# Side chains at the interface of an APOBEC-1 minibinder

The target was the C->U-editing enzyme APOBEC-1.

Target sequence: MTSERRRIEPWEFSISYDPRELCKETCLLYEIKWGMSWKIWRSSGKNTTNHVEVNFIEKFTSERHFHSSVSCSITWFLSWSPCWECSQAIREFLSQHPGVTLVIYVARLFQHMDQQNRQGLRELVNSGVTIQIMTASEYYHCWRNFVNYPPGEEAHWPRHPPLWMMLYALELHCIIL

Starting binder: NEEEEEDILIEAVMKKVKKYPKNLKAVSKIVNFVMDFLRATGSYKAGKKYVKKLAKEVAKAVQ

All structures were model-generated, and the binding effects were predicted from them rather than measured.

## The faces of helices 1 and 2

The first step evaluated p.Glu5Gln, p.Ile8Leu and p.Phe33Leu in the binder, and the predicted effect was about neutral. Glu5 and Ile8 on helix 1 had rested against target Leu163, and Phe33 on helix 2 against target Ala169, Leu170 and His173. None of the replacements held a steady contact. The binder shifted, bringing its Tyr44 against target Pro161 and Leu163, which may have offset the losses. The starting design remained the incumbent, the best so far and the basis for the next step.

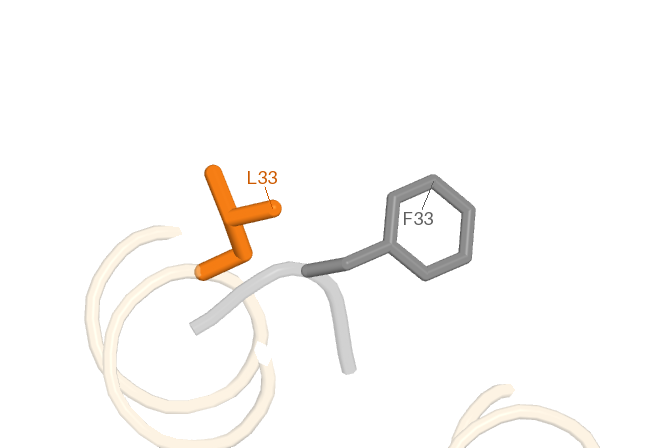
The p.Phe33Leu site, with the old binder overlaid on the new pose: old side chain gray, new orange, and target residues blue when near enough to draw (none here). Only one of the repeated predictions is pictured each time, with dashes for its possible hydrogen bonds; the description keeps to bonds found in a majority of the models.

For p.Leu9Ile, p.Val13Ser and p.Lys29Ile, predicted binding was down. On helix 1, Leu9 had lain against target Met166 and Val13 had grazed target Leu170, while Lys29 on helix 2 met target Leu177. All three positions lost contact as the binder shifted, and a new contact between its Tyr44 and target Leu163 apparently did not compensate.

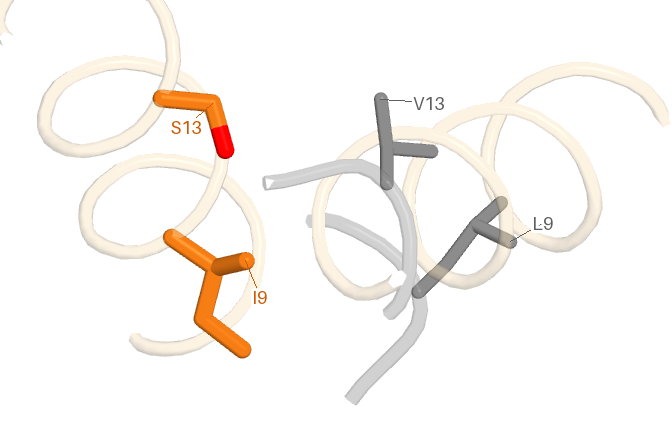
The p.Leu9Ile and p.Val13Ser sites, with the old binder overlaid on the new pose and no target residue in range.

## Along helix 1

With p.Ala12Tyr and p.Lys16Met, modelled affinity seemed far lower than the incumbent's. Ala12 had only brushed target Leu167 and Leu170. Lys16 had lain along target Leu170 and Cys174 and formed a salt bridge with Glu171. The variant could not be placed confidently, although crowding at position 12 and the lost charge pair are both plausible causes.

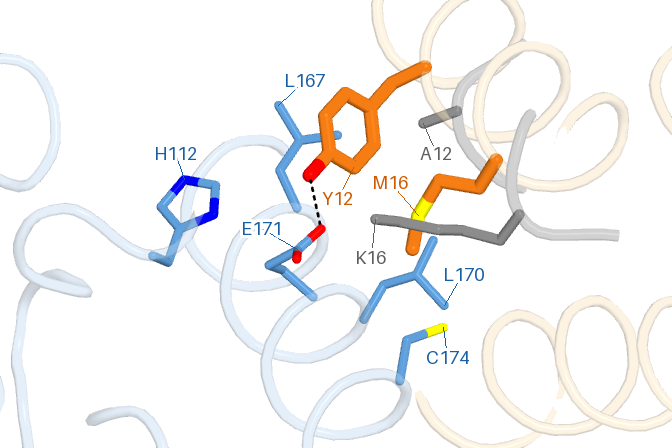
The p.Lys16Met and p.Ala12Tyr sites beside target His112, Leu167, Leu170, Glu171 and Cys174.

Where p.Glu5Ile and p.Ile8Tyr were made, predicted affinity fell steeply. Both original side chains had touched target Leu163, and no reliable arrangement emerged for the variant. A leucine might seem to invite more hydrophobic surface opposite it, but this pair brought no such benefit.

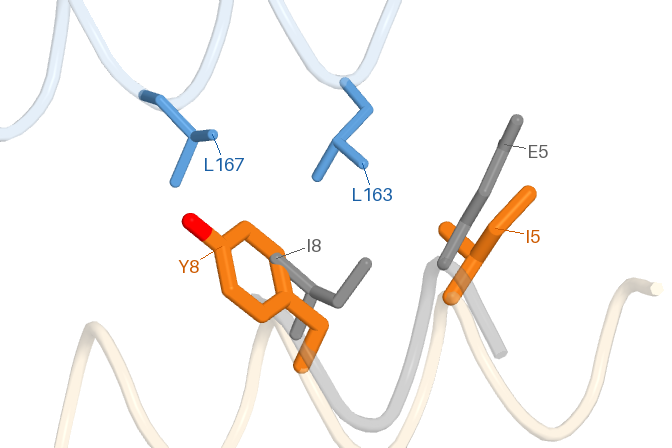
The p.Ile8Tyr and p.Glu5Ile sites beside target Leu163 and Leu167.

The next step evaluated p.Ala12Phe with p.Ala26Thr, and the prediction was unfavorable. Ala12 had sat just within reach of target Leu167 and Leu170, and Ala26, on helix 2, of target Leu177. Larger side chains may have fitted poorly there, but the variant's placement was too uncertain to tell.

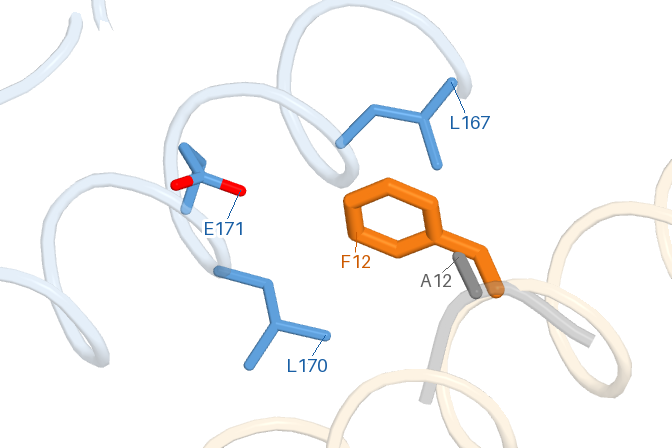
The p.Ala12Phe site beside target Leu167, Leu170 and Glu171.

For p.Glu5Phe, p.Ala12Ile and p.Phe33Ser, computed binding was sharply down. These substitutions added bulk opposite target Leu163 and Leu167 and removed the ring that had covered target Ala169, Leu170 and His173. Serine offers little nonpolar surface in exchange, though without a dependable pose the cause stayed unresolved.

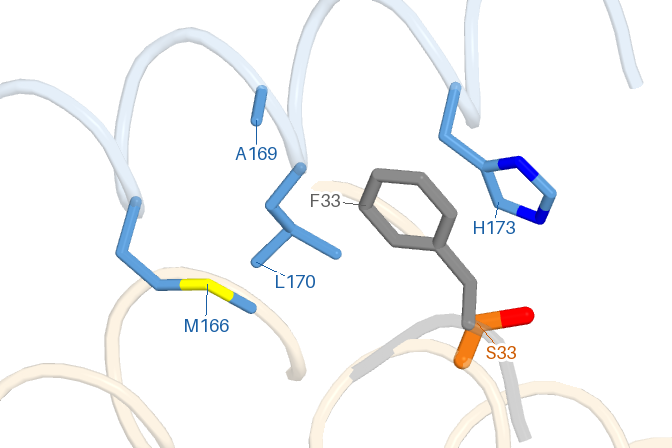
The p.Phe33Ser site, with the variant overlaid on the earlier pose, beside target Met166, Ala169, Leu170 and His173.

The variant carrying p.Glu5Arg and p.Lys16Arg had a far lower predicted affinity than the incumbent. One substitution reversed the charge beside target Leu163. The other kept a positive charge for target Glu171, but in a broader group than lysine's. The model found no convincing placement, so keeping that charge was evidently not enough in this combination.

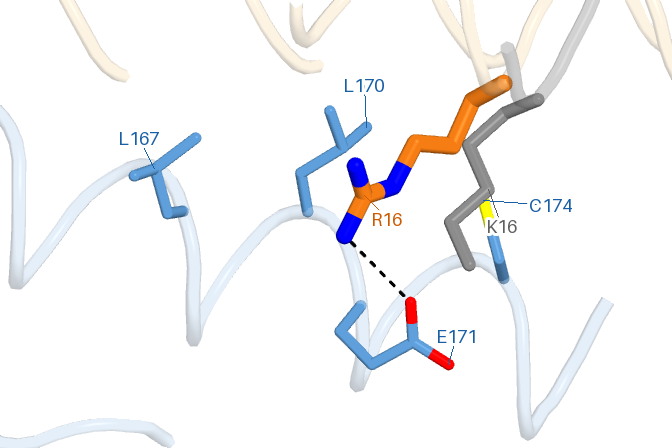
The p.Lys16Arg site beside target Leu167, Leu170, Glu171 and Cys174.

## Helix 2 and its partners on helix 1

Where p.Glu5Asp and p.Lys29Ser were made, predicted affinity climbed steeply. Asp5 kept both the negative charge and the contact with target Leu163. Lys29 had leaned on target Leu177, whereas Ser29, in a shifted pose, hydrogen-bonded to target His173, with backbone as well as side-chain bonding. The small hydroxyl side chain may have allowed a closer fit, although neither substitution was tested alone. This variant became the incumbent.

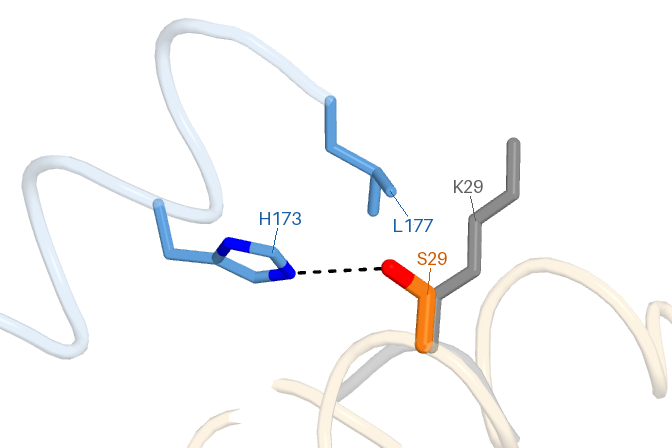
The p.Lys29Ser site beside target His173 and Leu177.

When p.Ile8Glu, p.Phe33Arg and p.Phe37Glu were evaluated, the predicted effect was roughly neutral. Ile8 had touched target Leu163, Phe33 target Ala169 and His173, and Phe37 target Thr135, Met165, Met166 and Ala169. Their charged replacements made no lasting contacts, and the binder adopted a different pose. The contacts do not explain why the prediction held up. The incumbent stayed.

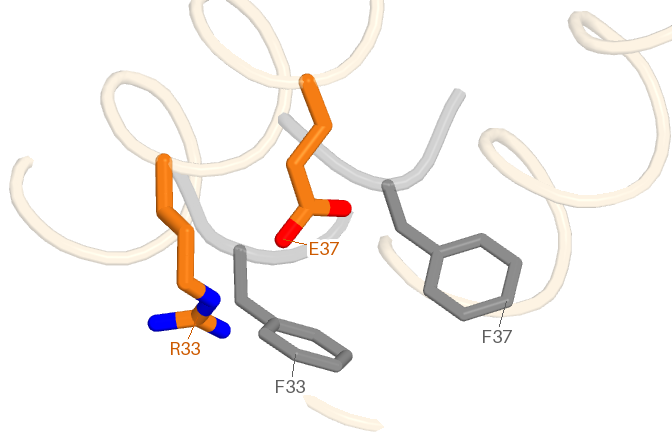
The p.Phe37Glu and p.Phe33Arg sites, with the old binder overlaid on the new pose and no target residue in range.

For p.Asp5Tyr, p.Ala12Tyr and p.Phe37Ile, predicted binding was down by a wide margin. Tyr5 still met target Leu163, while Tyr12 pressed against target Leu167 and Leu170 and hydrogen-bonded to Glu171. Target Leu170 gained binder Val34 as a partner but lost binder Lys16. Ile37 kept only target Met166 from the patch the ring had covered. Tyr12 may have intruded on Lys16's space; in any case, new contacts did not guarantee a better prediction.

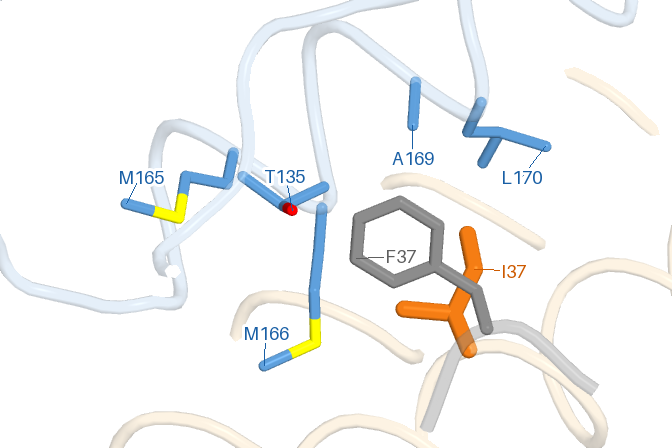
The p.Phe37Ile site beside target Thr135, Met165, Met166, Ala169 and Leu170.

With p.Phe33Ala, p.Phe37Asp and p.Leu38Phe, modelled affinity appeared lower than the incumbent's. The binder sat differently, with positions 33 and 37 disengaged and position 38 moved from target Met166 to Leu163 and Trp164. The new ring probably could not replace the two removed from around target Ala169.

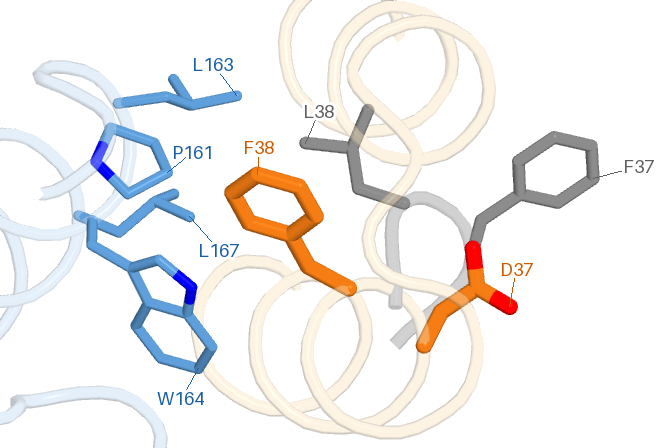
The p.Leu38Phe and p.Phe37Asp sites, with the old binder overlaid on the new pose, beside target Pro161, Leu163, Trp164 and Leu167.

## The loops and adjoining helices

Where p.Lys16Tyr and p.Ser43Tyr were made, expected affinity fell. Tyr16 lay against target Leu170, Glu171 and Cys174, but offered Glu171 a hydrogen bond in place of a salt bridge. In the binder's loop, Tyr43 touched target Pro162 just as serine had. The lost charge pair is therefore a plausible cause.

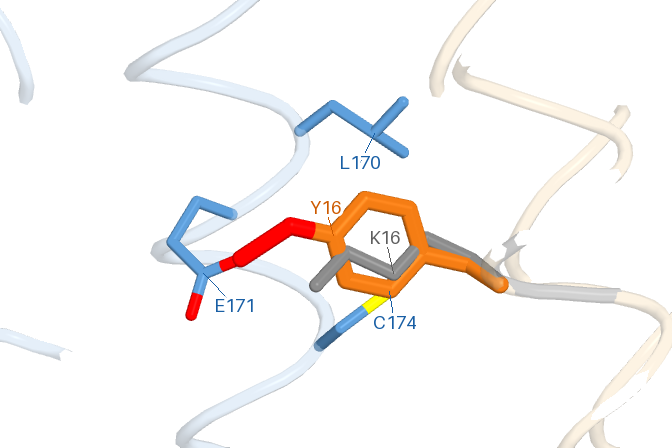
The p.Lys16Tyr site beside target Leu170, Glu171 and Cys174.

The following step evaluated p.Tyr20Phe with p.Ser29His, and the computed call was unfavorable. Binder loop residue 20 lost its hold on target Leu177. In the shifted pose, His29 met target Met113, and serine's hydrogen bonds to target His173 were gone. Each substitution removed a hydroxyl, and either loss could have mattered.

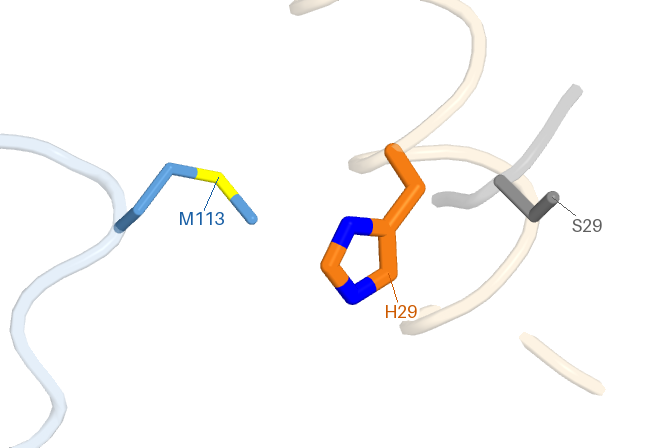
The p.Ser29His site, with the old binder overlaid on the new pose, beside target Met113.

## Helix 2 opposite target Met166 and His173

For p.Glu11Lys and p.Phe37Met, predicted binding was up. Position 11 on helix 1 had no steady target contact before or after. Met37 retained target Met166 while giving up Thr135, Met165 and Ala169, and binder Thr41 now reached Met166 too. Methionine's flexibility or the charge reversal may have helped, but the contacts alone do not settle it. Both substitutions were carried forward.

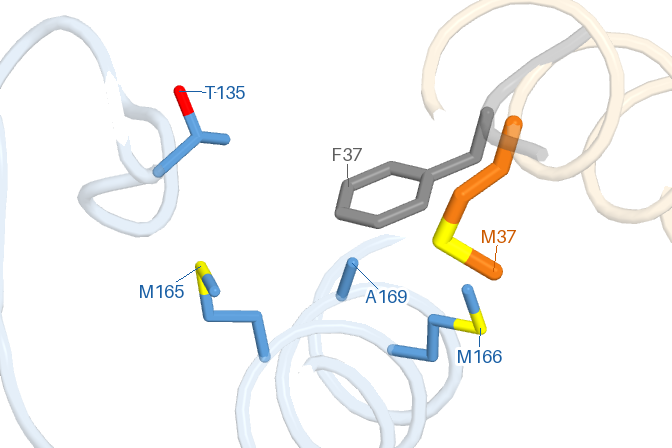
The p.Phe37Met site beside target Thr135, Met165, Met166 and Ala169.

With p.Lys22Asn and p.Met37Glu, computed affinity seemed lower than the new incumbent's. Loop position 22 stayed clear of the target. Glu37 still touched target Met166, but binder Thr41 no longer did. A carboxylate is costly to shield from water, so it probably suited this nonpolar patch poorly.

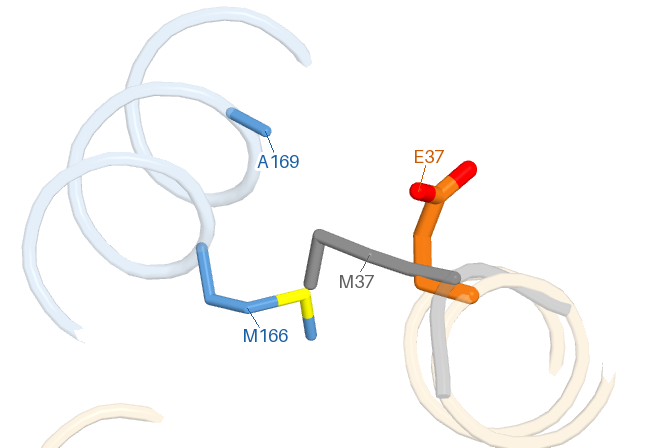
The p.Met37Glu site beside target Met166 and Ala169.

Where p.Ser29Thr and p.Ile30Arg were made, predicted affinity dropped. In a different pose, Thr29 only grazed target Met113 and lacked serine's bonds to target His173. Ile30 had nestled against target Cys174 and Leu177, whereas Arg30 found no stable partner. Threonine's extra methyl or arginine's length and charge could have disrupted the fit.

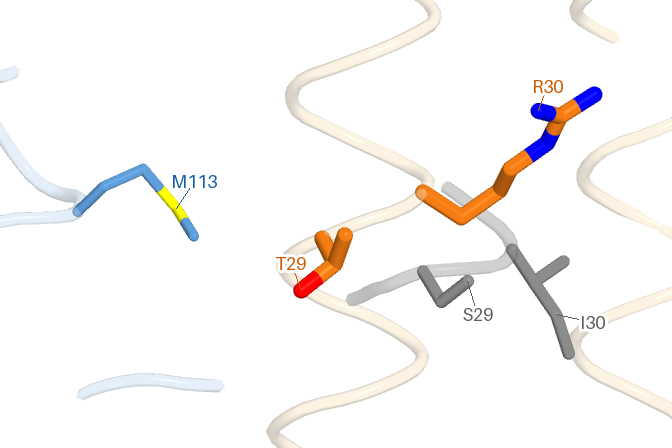
The p.Ile30Arg and p.Ser29Thr sites, with the old binder overlaid on the new pose, beside target Met113.

When p.Met14Val, p.Met37Tyr and p.Tyr50Phe were evaluated, the prediction was favorable. Positions 14 and 50, on helices 1 and 3, held no steady target contact in either form. Tyr37 kept target Met166 and added Ala169. Binder Lys16 gained packing against target Glu171, and binder Phe33 against target Leu170, although binder Thr41 left Met166. The ring may have improved the seating, but changes within the binder's fold could also have contributed. All three substitutions were kept.

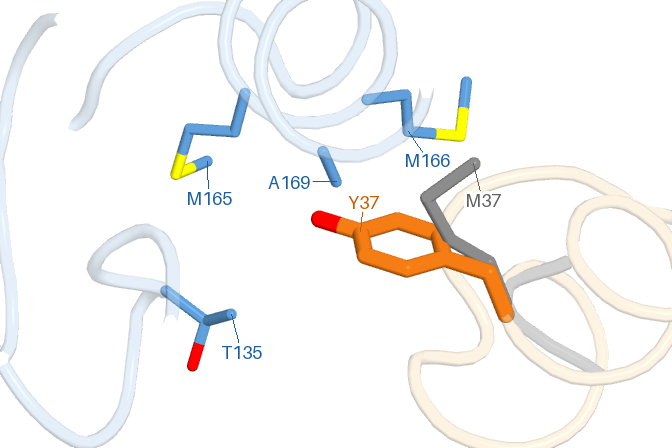
The p.Met37Tyr site beside target Thr135, Met165, Met166 and Ala169.

## The whole interface

That variant was the best overall, with a confidently modelled interface and far better predicted binding than the start. It differed from the start by p.Glu5Asp, p.Glu11Lys, p.Met14Val, p.Lys29Ser, p.Phe37Tyr and p.Tyr50Phe.

Final binder: NEEEDEDILIKAVVKKVKKYPKNLKAVSSIVNFVMDYLRATGSYKAGKKFVKKLAKEVAKAVQ

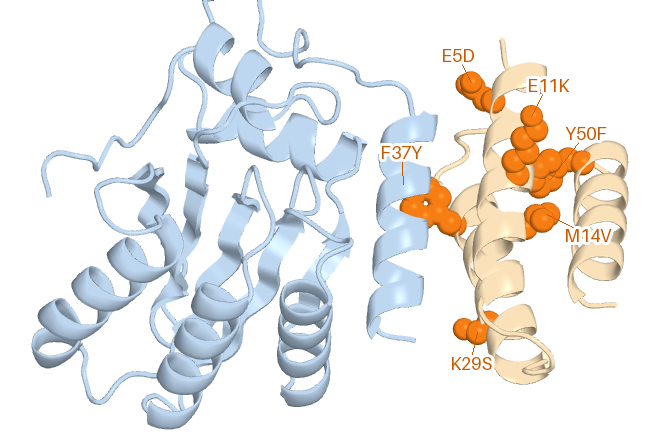
The final complex, with the target pale blue, the binder pale orange and side chains that differ from the start as orange spheres.

## What APOBEC-1 wants from a binder

The predictions favor nonpolar coverage of the target from Pro162 to Leu177, secured by a few polar contacts. Because substitutions always came in groups, preferences at single positions are inferences.

On binder helix 1, they favor a short, acidic Asp5 and aliphatic Ile8 against target Leu163, Leu9 against target Met166, a small residue at 12, and Lys16 paired with target Glu171. On helix 2, they favor Ser29 bonded to target His173, Ile30 against target Cys174 and Leu177, and Phe33 over target Ala169, Leu170 and His173. Target Met166 suits uncharged partners: Leu38, and tyrosine or methionine at 37. In the binder's loops, Tyr20 and Tyr44 combine packing with hydrogen bonds to the backbone of target Cys174 and Leu163, respectively, while Ser43 meets target Pro162.

The predictions argue against bulky residues at binder positions 5 and 12, replacing Lys16, or enlarging Ser29. Charges at 30, 33 or 37 also look best avoided, since those variants never improved on the incumbent and usually bound in a different modelled pose.